# Interface mutations in a minibinder against an FMN reductase-like protein

The target is an NADPH-dependent FMN reductase-like domain-containing protein.

Target sequence: MARILVVTGSVRPNSVNEKIVPLVVDAADAKGAEVSVANLKDMNLPFFDDPNSPTSPDFAPTHESVIAWTKQVAEADGVVFVTPEYNHTLAPVQLNAIDWIGKEWDGKPVALVGYGWTSGAGQAHATARESLAVNLKAKVGDNQTNLFFMKHIAPDGAILEQEEVAQKIDATLSELLETIA

Starting binder sequence: GNSDDDEEIFKIMRKIMRKRVAIYEEAEEIKDDEDKPEQYEEKLEEMKILQDEMDKFEDFMNEYGLF

Nothing here is measured in a laboratory: every structure and every effect is a computational prediction.

## The first helix and the C-terminal tail

The first mutant of the binder has methionine in place of Phe10, tryptophan in place of Arg14, phenylalanine in place of Tyr24 and glutamate in place of Tyr64. Originally, Phe10 and Tyr64 meet target Pro155, Tyr24 rests on target Ser119 and Phe148, and Arg14 pairs with target Glu161 while hydrogen-bonding to the target backbone at Met150 and Lys151. Its predicted binding falls far below that of the parent sequence, the best design so far. No reliable pose emerges, so the cause is unresolved.

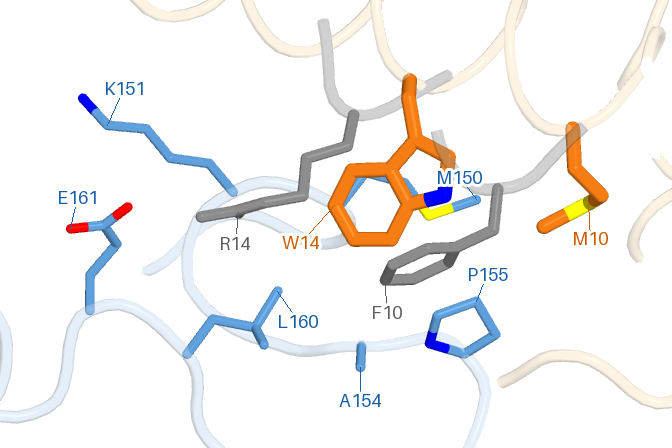
Tryptophan 14 and methionine 10 near target Met150, Pro155 and Glu161, with old side chains gray, new ones orange and target residues blue. Each close-up shows one of several predicted models, with close polar atoms joined by dashes; the text follows the consensus of the predictions, so the two can differ.

The next mutant has isoleucine in place of Met61, which lies against target Trp117, and histidine in place of Phe67, which grazes target Arg12 and Tyr86. Predicted binding moves upward, and both mutations enter the parent sequence. Ile61 keeps the tryptophan contact, while His67 settles against target Arg12 and Ser15 and forms hydrogen bonds with target Pro13, Ser15 and Val16. Anchoring the tail may help, although neither mutation is tested alone.

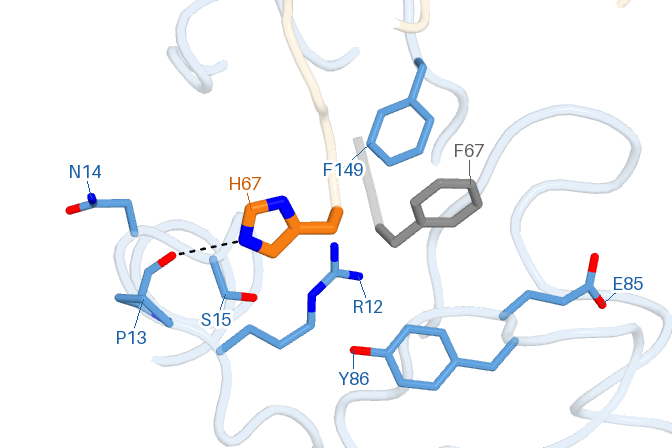
Histidine in place of Phe67, near target Arg12, Pro13 and Ser15.

## Positions away from the contact surface

Asparagine in place of Asp32 alters a binder loop residue with no lasting target contact. Modelling suggests that this leaves recognition essentially unaffected, and the parent sequence stays. Asn32 also has no partner, so the charge here probably matters little.

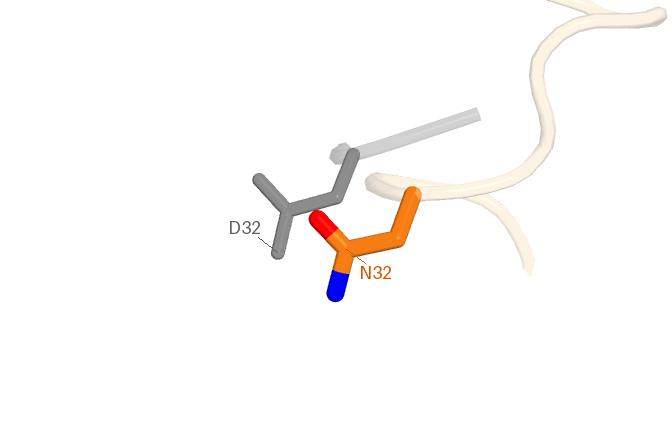
Asparagine in place of Asp32, with no target residue nearby.

Glutamine in place of Lys48 changes a second-helix residue that is likewise clear of the target. When it is introduced, the modelled complex is about as tight as before. Gln48 gains no contact and is not retained.

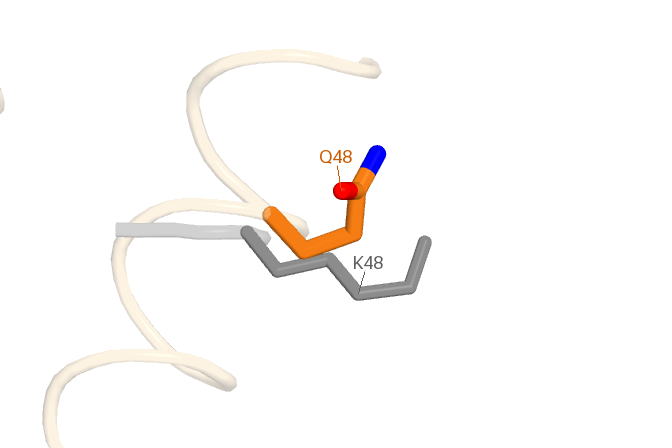
Glutamine in place of Lys48, with no target residue nearby.

## Around target Trp117, Met150 and Pro155

Another mutant combines glutamate in place of Phe10, glutamine in place of Glu25, leucine in place of Ile61 and asparagine in place of His67. The old residues respectively meet the target's Met150 and Pro155, Lys168, Trp117, and Arg12 loop. Predicted binding drops steeply, and the mutant is discarded. It has no dependable pose; a charge on the nonpolar patch facing position 10 is one possible cause.

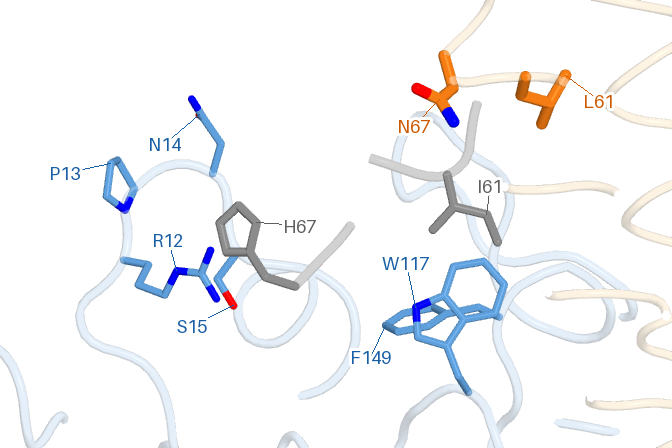
Asparagine 67 and leucine 61, overlaid on the earlier pose near target Arg12 and Trp117.

Aspartate in place of Glu25 comes with histidine in place of Leu66. Glu25 pairs with target Lys168 but lies near the like-charged target Glu164, and Leu66 touches target Trp117, Phe149 and Pro155. This mutant's computed binding parallels that of the parent sequence, which is kept. Both positions lose their contacts and binder His67 loses some hydrogen bonds, so the contacts do not explain the tolerance.

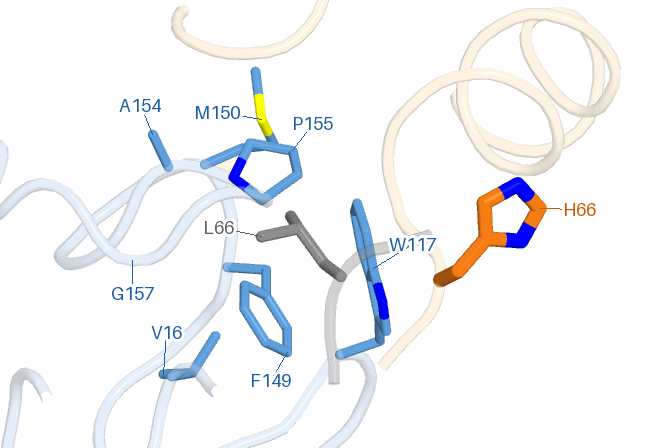
Histidine in place of Leu66, near target Trp117, Phe149 and Pro155.

Tyrosine in place of Phe10 and threonine in place of Arg14 alter the ring on target Met150 and Pro155 and the salt bridge to target Glu161. The predicted direction is downward, and neither is kept. Tyr10 preserves the packing, whereas Thr14 only brushes target Met150. The likelier cause is threonine, which is too short for arginine's backbone hydrogen bonds and lacks its charge.

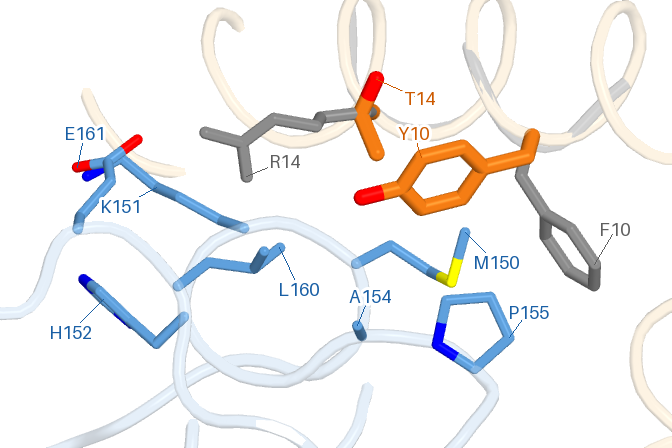
Tyrosine 10 and threonine 14 near target Met150, Pro155 and Glu161.

Lysine in place of Met17 and leucine in place of Met54 change side chains that cover, respectively, target Phe148 and Met150, and target Trp117. Modelling suggests that the pair severely hinders recognition, so it is dropped. The binder cannot be placed with confidence. Burying lysine's charge among nonpolar groups may be costly, though the leucine could contribute.

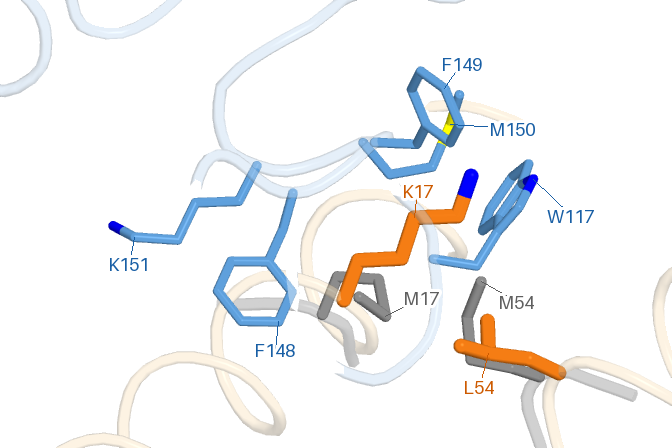
Lysine 17 and leucine 54, overlaid on the earlier pose near target Trp117, Phe148 and Met150.

The next mutant has isoleucine in place of Lys19, tyrosine in place of Phe57, tryptophan in place of Phe60 and glutamine in place of Tyr64. Of the old residues, only Tyr64 steadily touches the target, at Pro155. With these mutations the predicted complex is tighter, and all four join the parent sequence. Trp60 reaches target Met150 and Pro155, while Gln64 merely skims that proline. The larger ring plausibly extends the hydrophobic contact, but its effect is not isolated.

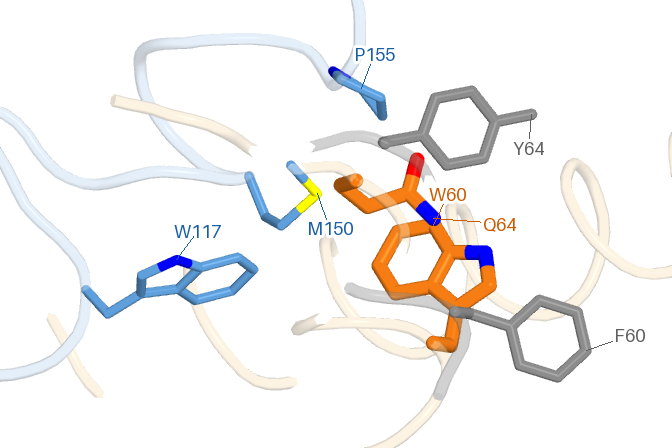
Tryptophan 60 and glutamine 64 near target Trp117, Met150 and Pro155.

## The target's Arg12 loop and neighboring surfaces

Glutamate in place of Ile61 and aspartate in place of His67 put acids at the contacts with target Trp117 and the Arg12 loop. Predicted binding stays put, as does the parent sequence. Glu61 still lies on the tryptophan, and Asp67 retains only packing against target Arg12. Binder Met54 loses its contact, but gains by binder Arg14, Met17 and Gln64 may compensate.

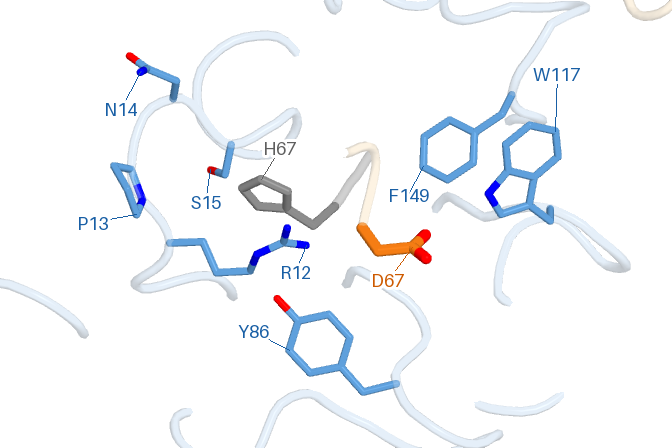
Aspartate in place of His67, near target Arg12 and Ser15.

Serine in place of Met13, proline in place of Glu25, asparagine in place of Gln64 and tyrosine in place of His67 come together. The old residues respectively touch the target's Trp117 and Met150, Lys168, Pro155 (lightly), and Arg12 loop. In predicted binding this mutant greatly underperforms the parent sequence and is set aside. No trustworthy pose results; proline may disrupt the first helix, and serine offers little nonpolar surface.

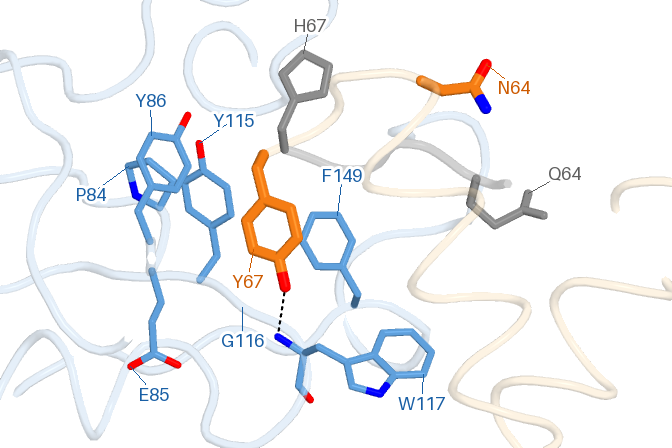
Tyrosine 67 and asparagine 64, shown with target Tyr86, Trp117 and Phe149.

Another mutant has asparagine in place of Gly1, leucine in place of Met13, alanine in place of Ile49 and glutamine in place of His67. Gly1 and Ile49 lack target partners, Met13 spans target Trp117 and Met150, and His67 holds the target's Arg12 loop. Predicted binding shows no clear shift, and nothing is carried forward. Leu13 keeps only target Met150, while Gln67 hydrogen-bonds to target Arg12 and Pro13, suggesting that another polar residue can serve there.

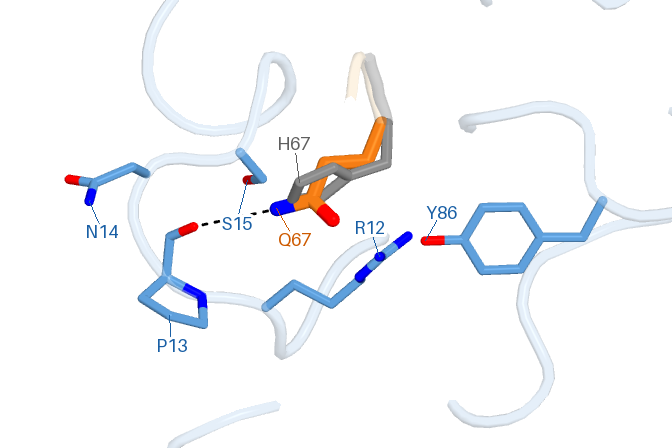
Glutamine in place of His67, near target Arg12, Pro13 and Ser15.

Histidine in place of Phe10 and glutamine in place of Leu66 change two residues that flank target Pro155. Modelling suggests that they strongly hinder recognition, and both are dropped. His10 touches only target Met150, Gln66 disengages, and binder Trp60 and His67 lose contacts. Since losing Leu66's packing is tolerated in an earlier mutant, the more polar ring at position 10 is a reasonable suspect.

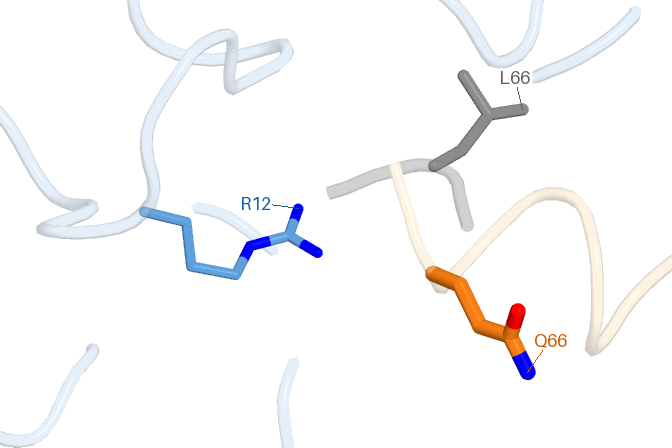
Glutamine in place of Leu66 near target Arg12, with the old binder overlaid on the new pose.

## From target Glu161 to Thr118

Leucine in place of Met17, glutamate in place of Arg18, phenylalanine in place of Tyr24 and glutamine in place of Glu25 all lie on the first helix. Met17 and Tyr24 share target Phe148, while Arg18 and Glu25 pair with target Glu161 and Lys168, respectively. With these mutations the predicted complex is much weaker, and the parent sequence stands. The pose is uncertain, but repulsion between Glu18 and target Glu161 could contribute.

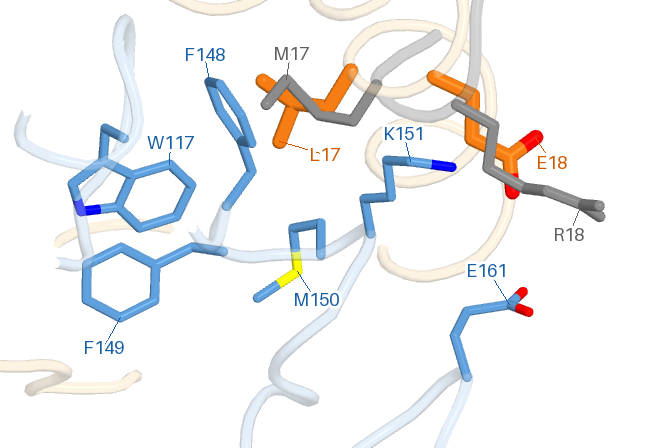
Leucine 17 and glutamate 18, shown with target Phe148, Met150 and Glu161.

The next mutant carries tyrosine in place of Phe10, threonine in place of Gln51, phenylalanine in place of Ile61 and valine in place of Gln64. Phe10 covers target Met150 and Pro155, Ile61 meets target Trp117, and the glutamines graze target Thr118 and Pro155. Computed binding holds level, and the mutations are not adopted. These contacts persist and Val64 sits more fully on the proline, though binder Met13 leaves target Met150. Position 10 apparently accepts either aromatic ring.

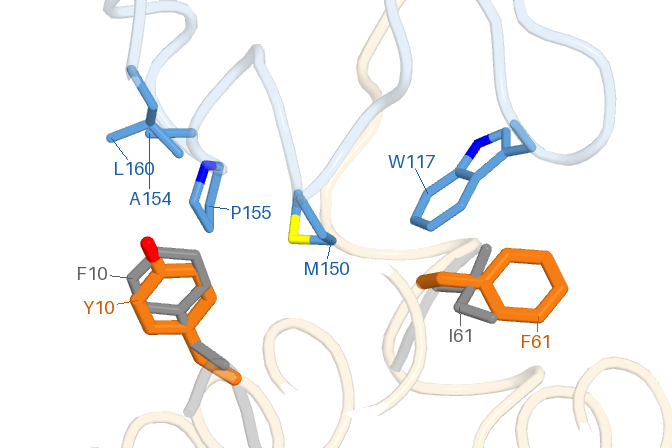
Tyrosine 10 and phenylalanine 61 near target Trp117, Met150 and Pro155.

Glutamate in place of Arg14, glutamine in place of Arg18, glutamate in place of Gln51 and phenylalanine in place of Trp60 follow. Both arginines pair with target Glu161, Gln51 brushes target Thr118, and Trp60 covers target Met150 and Pro155. This mutant's predicted binding trails far behind that of the parent sequence, which is retained. Glu51 has no steady partner and the others make only glancing contact. The lost salt bridges and reduced packing probably both matter.

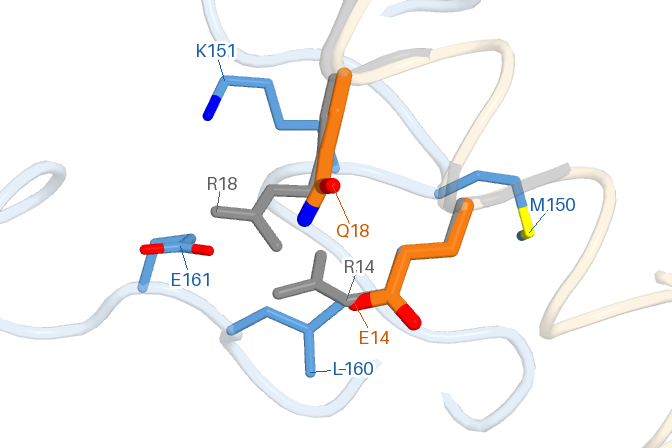
Glutamate 14 and glutamine 18 near target Lys151 and Glu161.

Tyrosine in place of Arg20 changes a residue that leans on target Thr118 and hydrogen-bonds to its backbone. Predicted binding moves upward, and Tyr20 enters the parent sequence. It keeps both interactions, and binder Gln51 now rests against the same threonine. The rigid ring may make these contacts with less loss of flexibility than arginine.

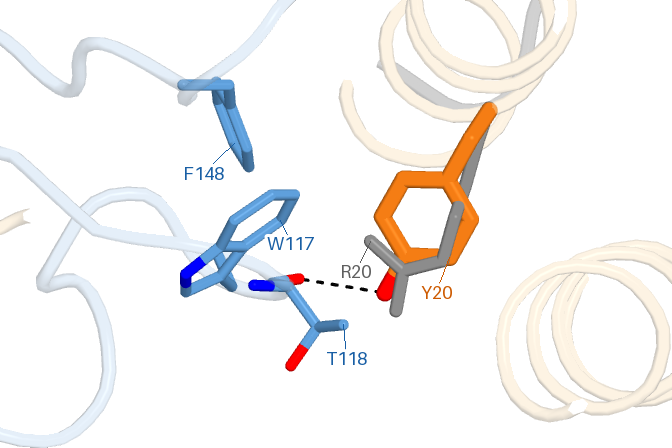
Tyrosine in place of Arg20, near target Trp117, Thr118 and Phe148.

Valine in place of Met17, asparagine in place of Tyr20, lysine in place of Gln51 and threonine in place of His67 come together. Met17 touches target Phe148 and Met150, Tyr20 and Gln51 share target Thr118, and His67 holds the target's Arg12 loop. Modelling suggests much poorer recognition, and the mutant is not kept. Val17 loses target Phe148, Asn20 keeps only its hydrogen bond, Lys51 scarcely reaches the target, and Thr67 packs without hydrogen bonds. These losses probably add up.

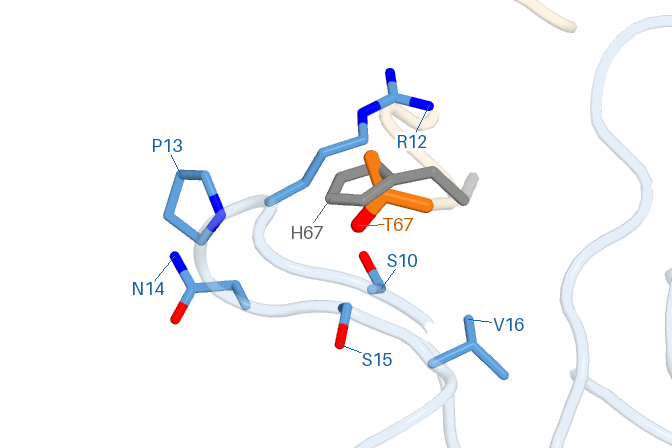
Threonine in place of His67, near target Arg12, Ser15 and Val16.

## The interface as a whole

The best design carries Ile19, Tyr20, Tyr57, Trp60, Ile61, Gln64 and His67, and is predicted to bind far better than the start.

Final binder sequence: GNSDDDEEIFKIMRKIMRIYVAIYEEAEEIKDDEDKPEQYEEKLEEMKILQDEMDKYEDWINEQGLH

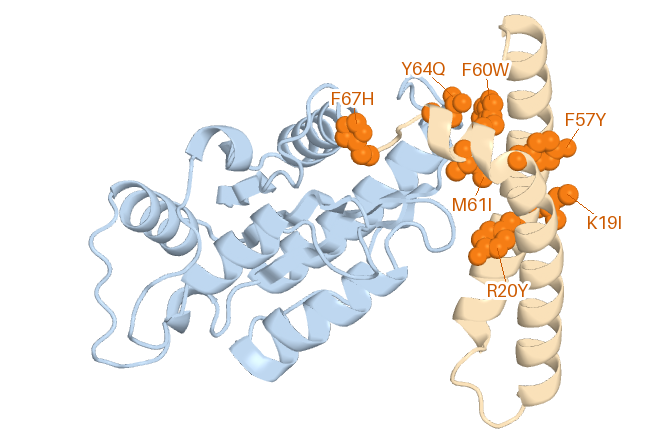
The final complex, with the target pale blue, the binder pale orange and side chains that differ from the start as orange spheres.

The predictions favor a hydrophobic face over target Trp117, Phe148, Met150 and Pro155. On the binder, this means phenylalanine or tyrosine at position 10, methionine at 17 and probably tryptophan at 60, supported by Met13, Val21, Tyr24 and Met54. Around it, they favor arginines at 14 and 18 facing target Glu161, and tyrosine at 20 against target Thr118, the only gain traced to a single mutation. Histidine or glutamine at 67 can hydrogen-bond to the target's Arg12 loop, although this position and 61 tolerate some variety.

The predictions disfavor charged or strongly polar residues at binder positions 10 and 17, short or acidic replacements for the two arginines, and proline within the first helix. Each of these cautions is inferred from mutants carrying several mutations at once.